Scientist: The target is a bacterial BrnT family toxin: MTDLSKITGFEWDKWNVDKSYQKHGITPREAEEVFVDKYLFFQDDIKHSKEEGRFIGIGKSNDNRTLFTVFTKRDNKIRIISARLANKKERRLYEEKKAKANTKI

The starting minibinder is: MSRENYEIYDLLEREAKLVAARAGETPKVRKLQELLSDGRKLLPSDSIEAEVIVFAYAQAAKRYLLETMAELARRAAQ

The predicted pose of the binder on its target:
Amino acid sequence: MTDLSKITGFEWDKWNVDKSYQKHGITPREAEEVFVDKYLFFQDDIKHSKEEGRFIGIGKSNDNRTLFTVFTKRDNKIRIISARLANKKERRLYEEKKAKANTKI
Amino acid sequence: MSRENYEIYDLLEREAKLVAARAGETPKVRKLQELLSDGRKLLPSDSIEAEVIVFAYAQAAKRYLLETMAELARRAAQ
């Protein structure tokens, strides 16, 4: 049996997990699916989190919902701080970036 | 860092071959293989964005691998 323990997983703030589910119906699994969307794009527009290395990732889940996730990367872990549904402006931006990626030469 | 990612992908790809031989080319096995192929193309991950993607793809591939192994174990117990 090969030992897979070297491959660390996602990390969640338990308070924010409960909040995301209660408020938006987003499970940890659905939020993690965003990170394997090939059109996931990143923003670093979190001013007061510079020293923590916080990022915003916008991508689609397997349920075809566009999510807005805030996360950090430390060592070999991604710590998901919050997840919510993307709003209309964020969805439009995601689709514009996706369209540009598909037509770029 | 980069060397560790190469080792992780080598491990997952070996395990993916073993489960594919036993389970066949199921949707989970195909997704597992796609993640590993796409993630390896980003090595050596020389940007934070590439590092995040490489890490996330390995985690998702590990999940699909473990799910496939559990399915195989259930079949063997029947």

Colleague: Every structure and binding outcome here is a computer prediction, not a measurement.

Scientist: What does Q59R, in the binder's third helix, do?

Colleague: It is expected to leave affinity about the same. Q59 lies against target I7, T8 and G9 and hydrogen-bonds to the backbone of T8 and G9. Arginine gives up those bonds and touches G9 and F10, perhaps an even trade. The starting design remains the baseline.

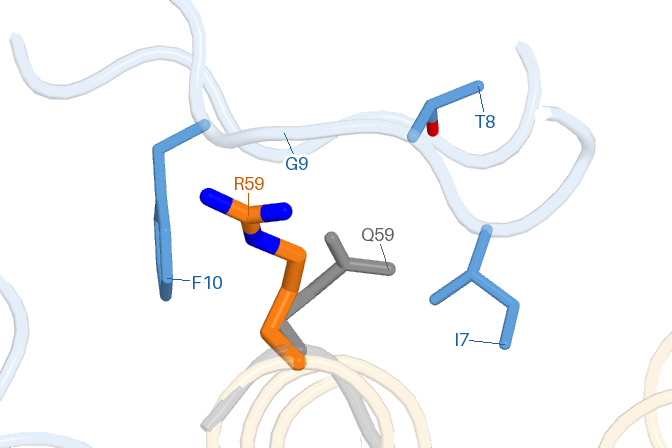
Q59R beside target I7, T8, G9 and F10, with the old side chain gray, the new one orange and target residues blue. Only one of the repeated predictions is pictured each time, with dashes for its possible hydrogen bonds; a bond that most other predictions lack is treated as absent in the text.

Scientist: How about I48W and Q59E together, on that same helix?

Colleague: The pair is expected to enhance affinity greatly and becomes the baseline. I48 meets only target F55, whereas the broad tryptophan ring also reaches F42 and F71. E59 keeps the backbone hydrogen bond to target G9 and exchanges I7 and T8 for F10. Elsewhere, binder V52 gains target I78 and binder A56 gains F10, while binder E4 loses its hydrogen bond to N76. This candidate alone cannot separate the edits.

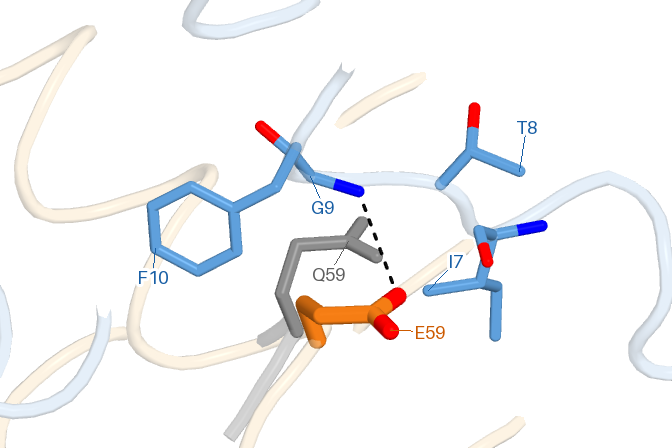
Q59E with target I7, T8, G9 and F10.

Scientist: And F55I, also in the binder's third helix?

Colleague: It is expected to enhance affinity by a large margin, so it is carried forward. Isoleucine retains target K73, N76 and I78 while exchanging K77 for G9. Binder N5 gains a hydrogen bond to target N76, though binder E15 loses some contact with T2. A compact aliphatic group may fit this strand and its neighbouring loops better than a ring.

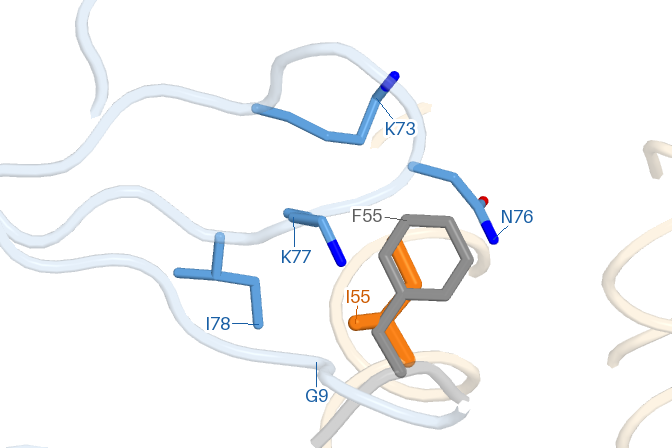
F55I among target G9, K73, N76, K77 and I78.

Scientist: What if W48I puts the original isoleucine back?

Colleague: Predicted affinity hardly moves, and the baseline keeps W48. Isoleucine loses target F42 and F71, holds F55 and adds K73. The extra aromatic contact seems dispensable, which suggests Q59E drove the earlier paired gain, although F55I has since changed the background.

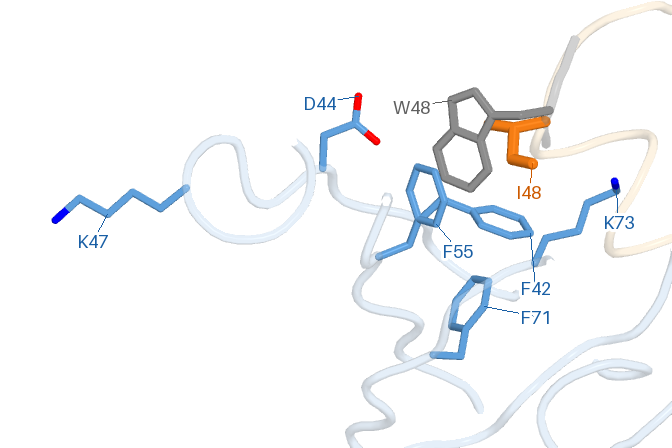
W48I with target F42, D44, K47, F55, F71 and K73.

Scientist: One helical turn along, what about V52I?

Colleague: No real change in affinity is expected, so valine stays. It already nestles among target F35, F42, F71 and I78. Isoleucine keeps those and adds K73, but its extra carbon probably offers little to a hydrophobic patch that is already covered.

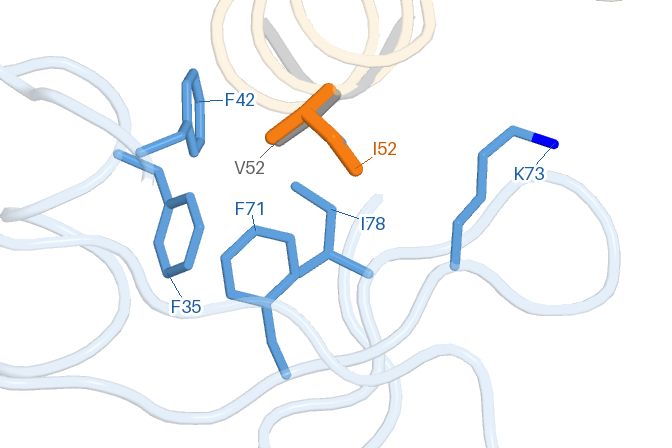
V52I amid target F35, F42, F71, K73 and I78.

Scientist: How does A60F, midway along the third helix, fare?

Colleague: This candidate is expected to enhance affinity and is the new baseline. Alanine only grazes target V36, while phenylalanine spreads across F10, E32, E33 and V36. The ring plausibly fills vacant space, meeting both hydrophobic side chains and the carbon stems of the glutamates.

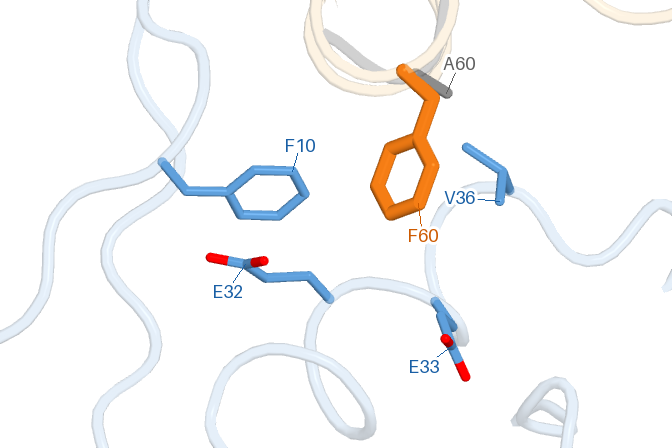
A60F beside target F10, E32, E33 and V36.

Scientist: What does L12I do in the first helix?

Colleague: Affinity is predicted to hold steady, and the edit is not kept. Leucine rests against target I7, whereas isoleucine just brushes L4. Binder E15 swaps its hydrogen bond to target T2 for contact with L4, binder E59 gains T8, and binder M69 loses M1. These shifts may offset one another.

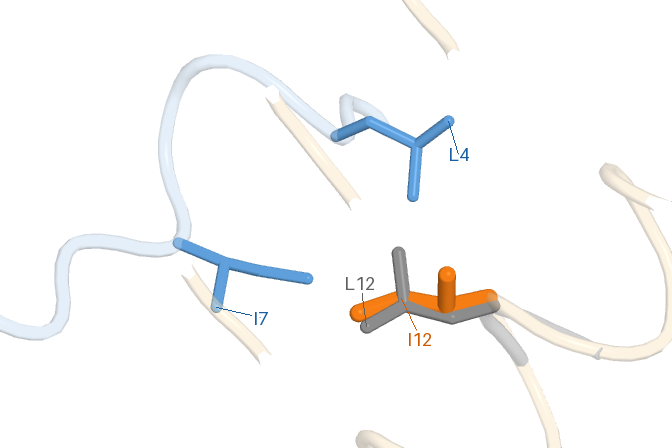
L12I near target L4 and I7.

Scientist: And Y57H, back in the third helix?

Colleague: It comes out about level in predicted affinity, so Y57 remains. Either ring leans on target V36, suggesting that this contact needs neither tyrosine's full size nor its hydroxyl.

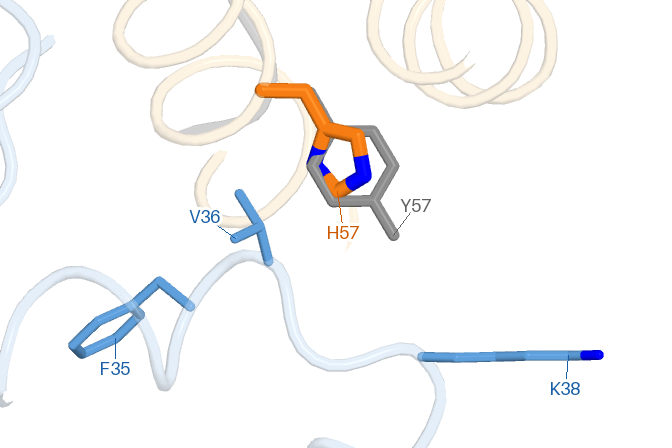
Y57H with target F35, V36 and K38.

Scientist: Suppose E4D in the first helix is combined with M69Q in the third?

Colleague: Together they are expected to make little difference to affinity, and neither is adopted. The shorter aspartate retains only a faint version of glutamate's contact with target N76. Methionine covers target M1 and L4, while the more polar glutamine merely skims L4. Both contacts may be peripheral.

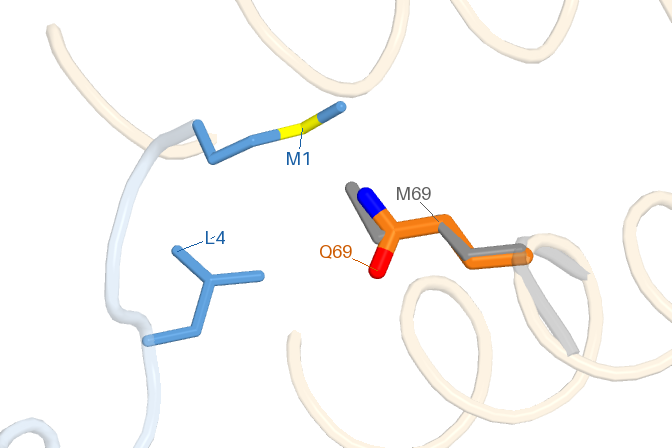
M69Q beside target M1 and L4.

Scientist: What happens with a larger ring, F60W?

Colleague: Expected affinity is much the same, leaving F60 in place. Tryptophan keeps phenylalanine's partners, reaches target R29 and hydrogen-bonds to the backbone of E32. Binder E67 also gains a salt bridge to R29, while binder M69 loses target M1. Phenylalanine may already supply most of the benefit of filling this space.

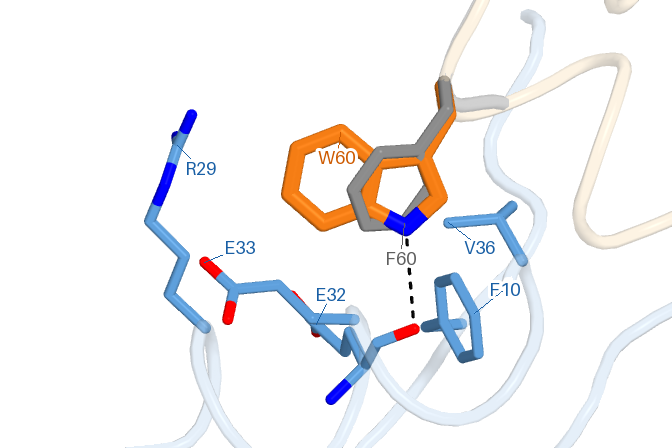
F60W with target F10, R29, E32, E33 and V36.

Scientist: And L65F, further down the third helix?

Colleague: The prediction is for similar affinity, so the baseline stands. Both side chains touch target L4. Binder L66 loses its own contact with L4 and binder E15 settles against T2, so the ring seems mainly to redistribute contact.

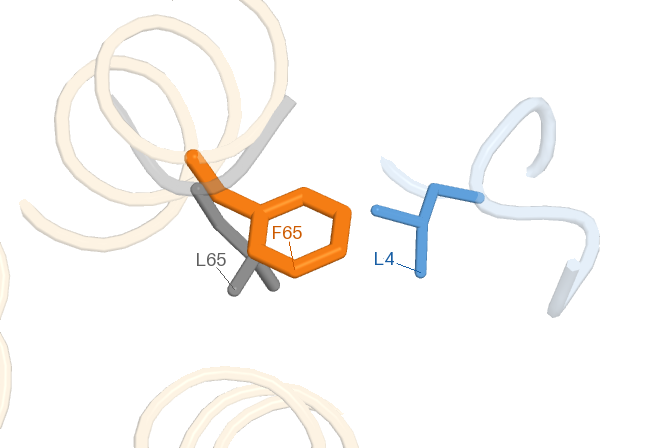
L65F next to target L4.

Scientist: How does W48I fare now that the binder has F60?

Colleague: Again, no appreciable shift in affinity is predicted, and W48 stays. As before, isoleucine trades target F42 and F71 for K73 while retaining target F55. Either hydrophobic side chain appears adequate here.

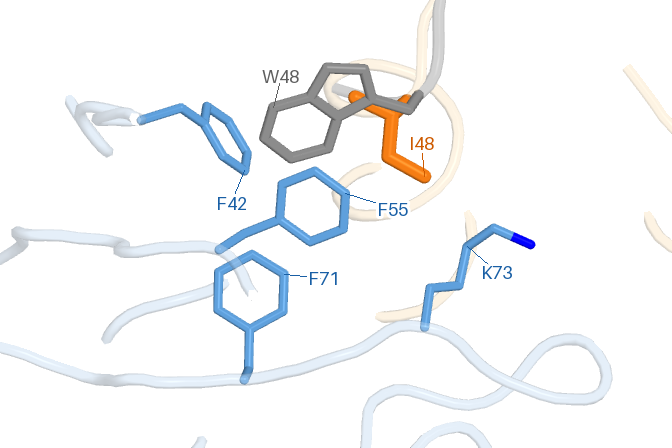
W48I beside target F42, F55, F71 and K73.

Scientist: What about R63P, within the third helix?

Colleague: That is expected to reduce affinity sharply, so it is dropped. Arginine forms a salt bridge with target E32, whereas proline finds no lasting partner, and binder M69 loses target M1 too. Proline also lacks the backbone amide hydrogen that helices rely on, so the cost could reflect a distorted helix as well as the missing charge.

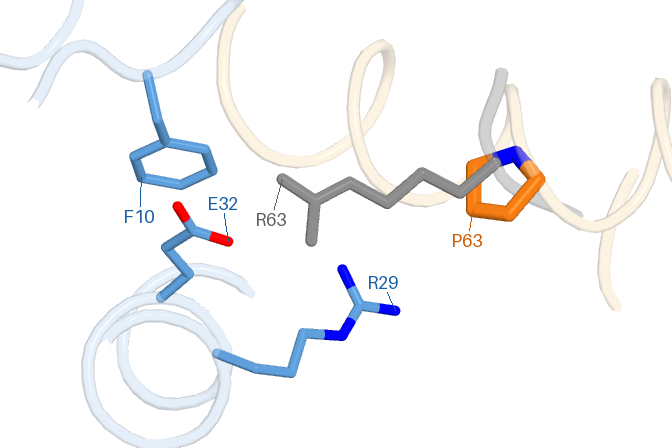
R63P with target F10, R29 and E32.

Scientist: Returning to the first helix, what does L12V do?

Colleague: It is essentially neutral for predicted affinity, and leucine is retained. The smaller valine makes only glancing contact with target L4 and I7, and the surrounding shifts match those with L12I. Close contact between this position and I7 seems optional.

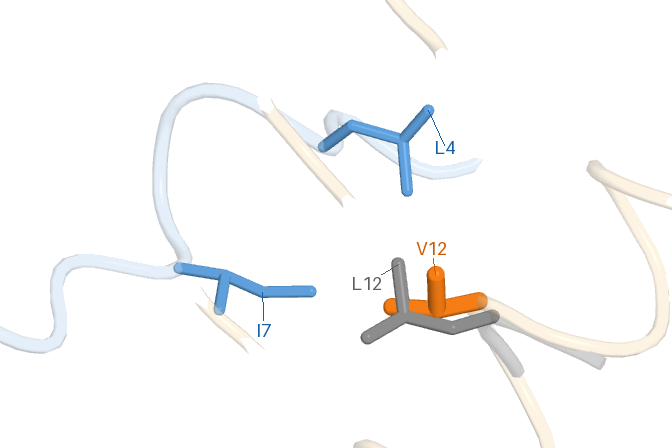
L12V near target L4 and I7.

Scientist: And E51M, early in the third helix?

Colleague: Affinity is expected to stay roughly where it is, so E51 stays too. Methionine gives up the salt bridge to target K73 but still lies alongside it and adds N76, while binder I55 loses K73. The new contact may compensate, or the salt bridge may be worth little.

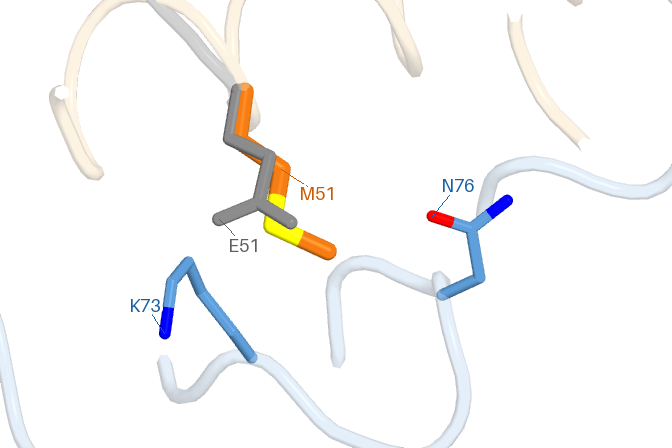
E51M beside target K73 and N76.

Scientist: What comes of L11H in the first helix?

Colleague: Little changes in modelled affinity, and the baseline holds. Leucine touches target T2 and L4, while histidine keeps only L4. This spot by the target's N-terminal loop apparently tolerates a more polar residue.

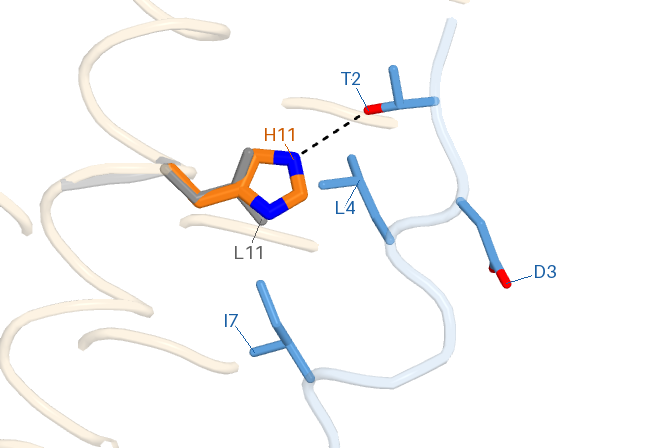
L11H with target T2, D3, L4 and I7.

Scientist: How about L35W in the second helix?

Colleague: Its predicted affinity is close to the baseline's, so it is not carried forward. Despite its bulk, tryptophan finds only target V36, just as leucine does. Binder E15 trades its bond to target T2 for contact with L4, and binder M69 loses M1.

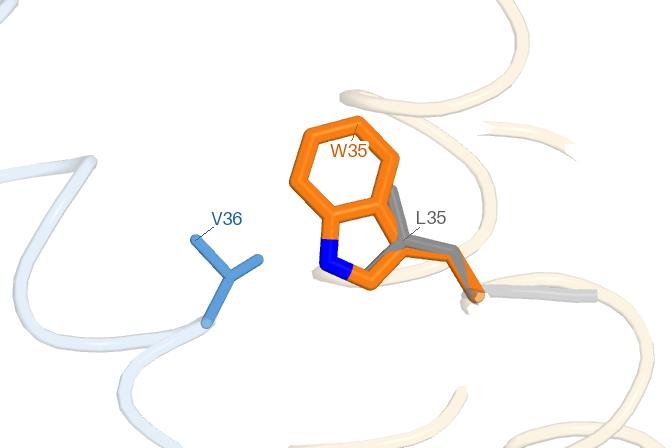
L35W next to target V36.

Scientist: And V52M with K62Y, both in the third helix?

Colleague: This candidate is expected to reduce affinity greatly and is set aside. Methionine keeps target F42, F71 and I78 but loses F35. K62 lies along target L4 and I7 and hydrogen-bonds to the I7 backbone, whereas tyrosine touches L4 and S5 without that bond. Binder E4 and N5 also lose target N76, and binder E15 loses its bond to T2, though binder E59 and F60 gain T8 and R29 respectively. Either edit, or both, could be responsible.

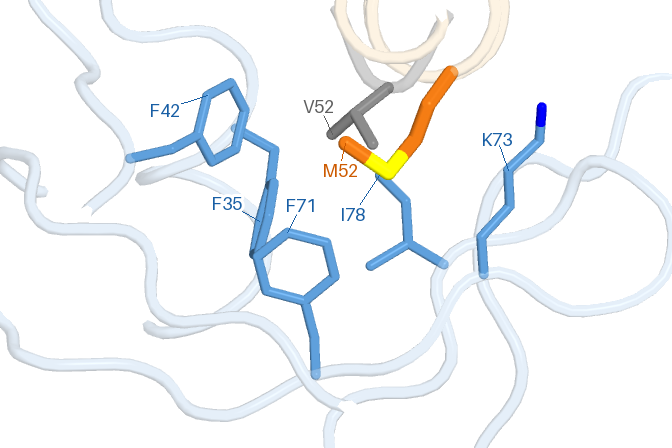
V52M amid target F35, F42, F71, K73 and I78.

Scientist: Which design comes out best overall?

Colleague: The one carrying I48W, F55I, Q59E and A60F. Together these are expected to enhance affinity greatly over the start, and the interface is modelled with confidence. Its sequence is: MSRENYEIYDLLEREAKLVAARAGETPKVRKLQELLSDGRKLLPSDSWEAEVIVIAYAEFAKRYLLETMAELARRAAQ

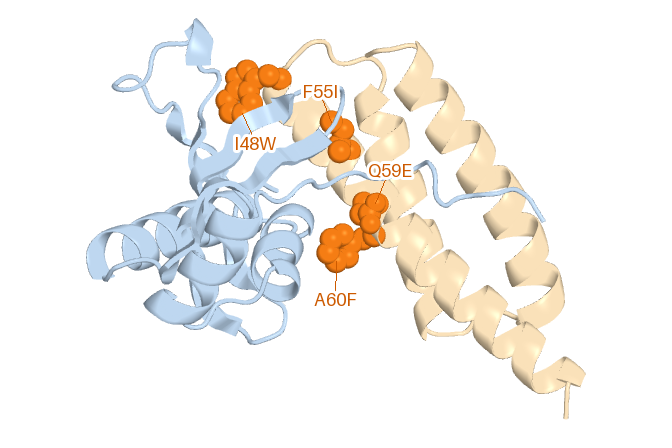
The whole final complex, with the target pale blue, the binder pale orange and side chains that differ from the start as orange spheres.

Scientist: So what does this target want from a binder?

Colleague: The predictions favor a helix that lays hydrophobic side chains across target F10, F35, V36, F42, F71 and I78, with size matched to each site. On the binder, that means valine or isoleucine at 52, isoleucine over phenylalanine at 55, and an aromatic ring over alanine at 60. Position 48 accepts tryptophan or isoleucine.

Around that core, the favored design has E59 and K62 hydrogen-bonding to the target backbone at G9 and I7, and R63 pairing with target E32. The individual value of those bonds is an inference, since no candidate cleanly isolates them. Binder positions 11, 12, 35, 51, 57 and 65 tolerate the replacements tried, and extra contacts alone often bring no predicted gain. The predictions argue against proline at 63, inside the main binding helix, and against combining methionine at 52 with tyrosine at 62.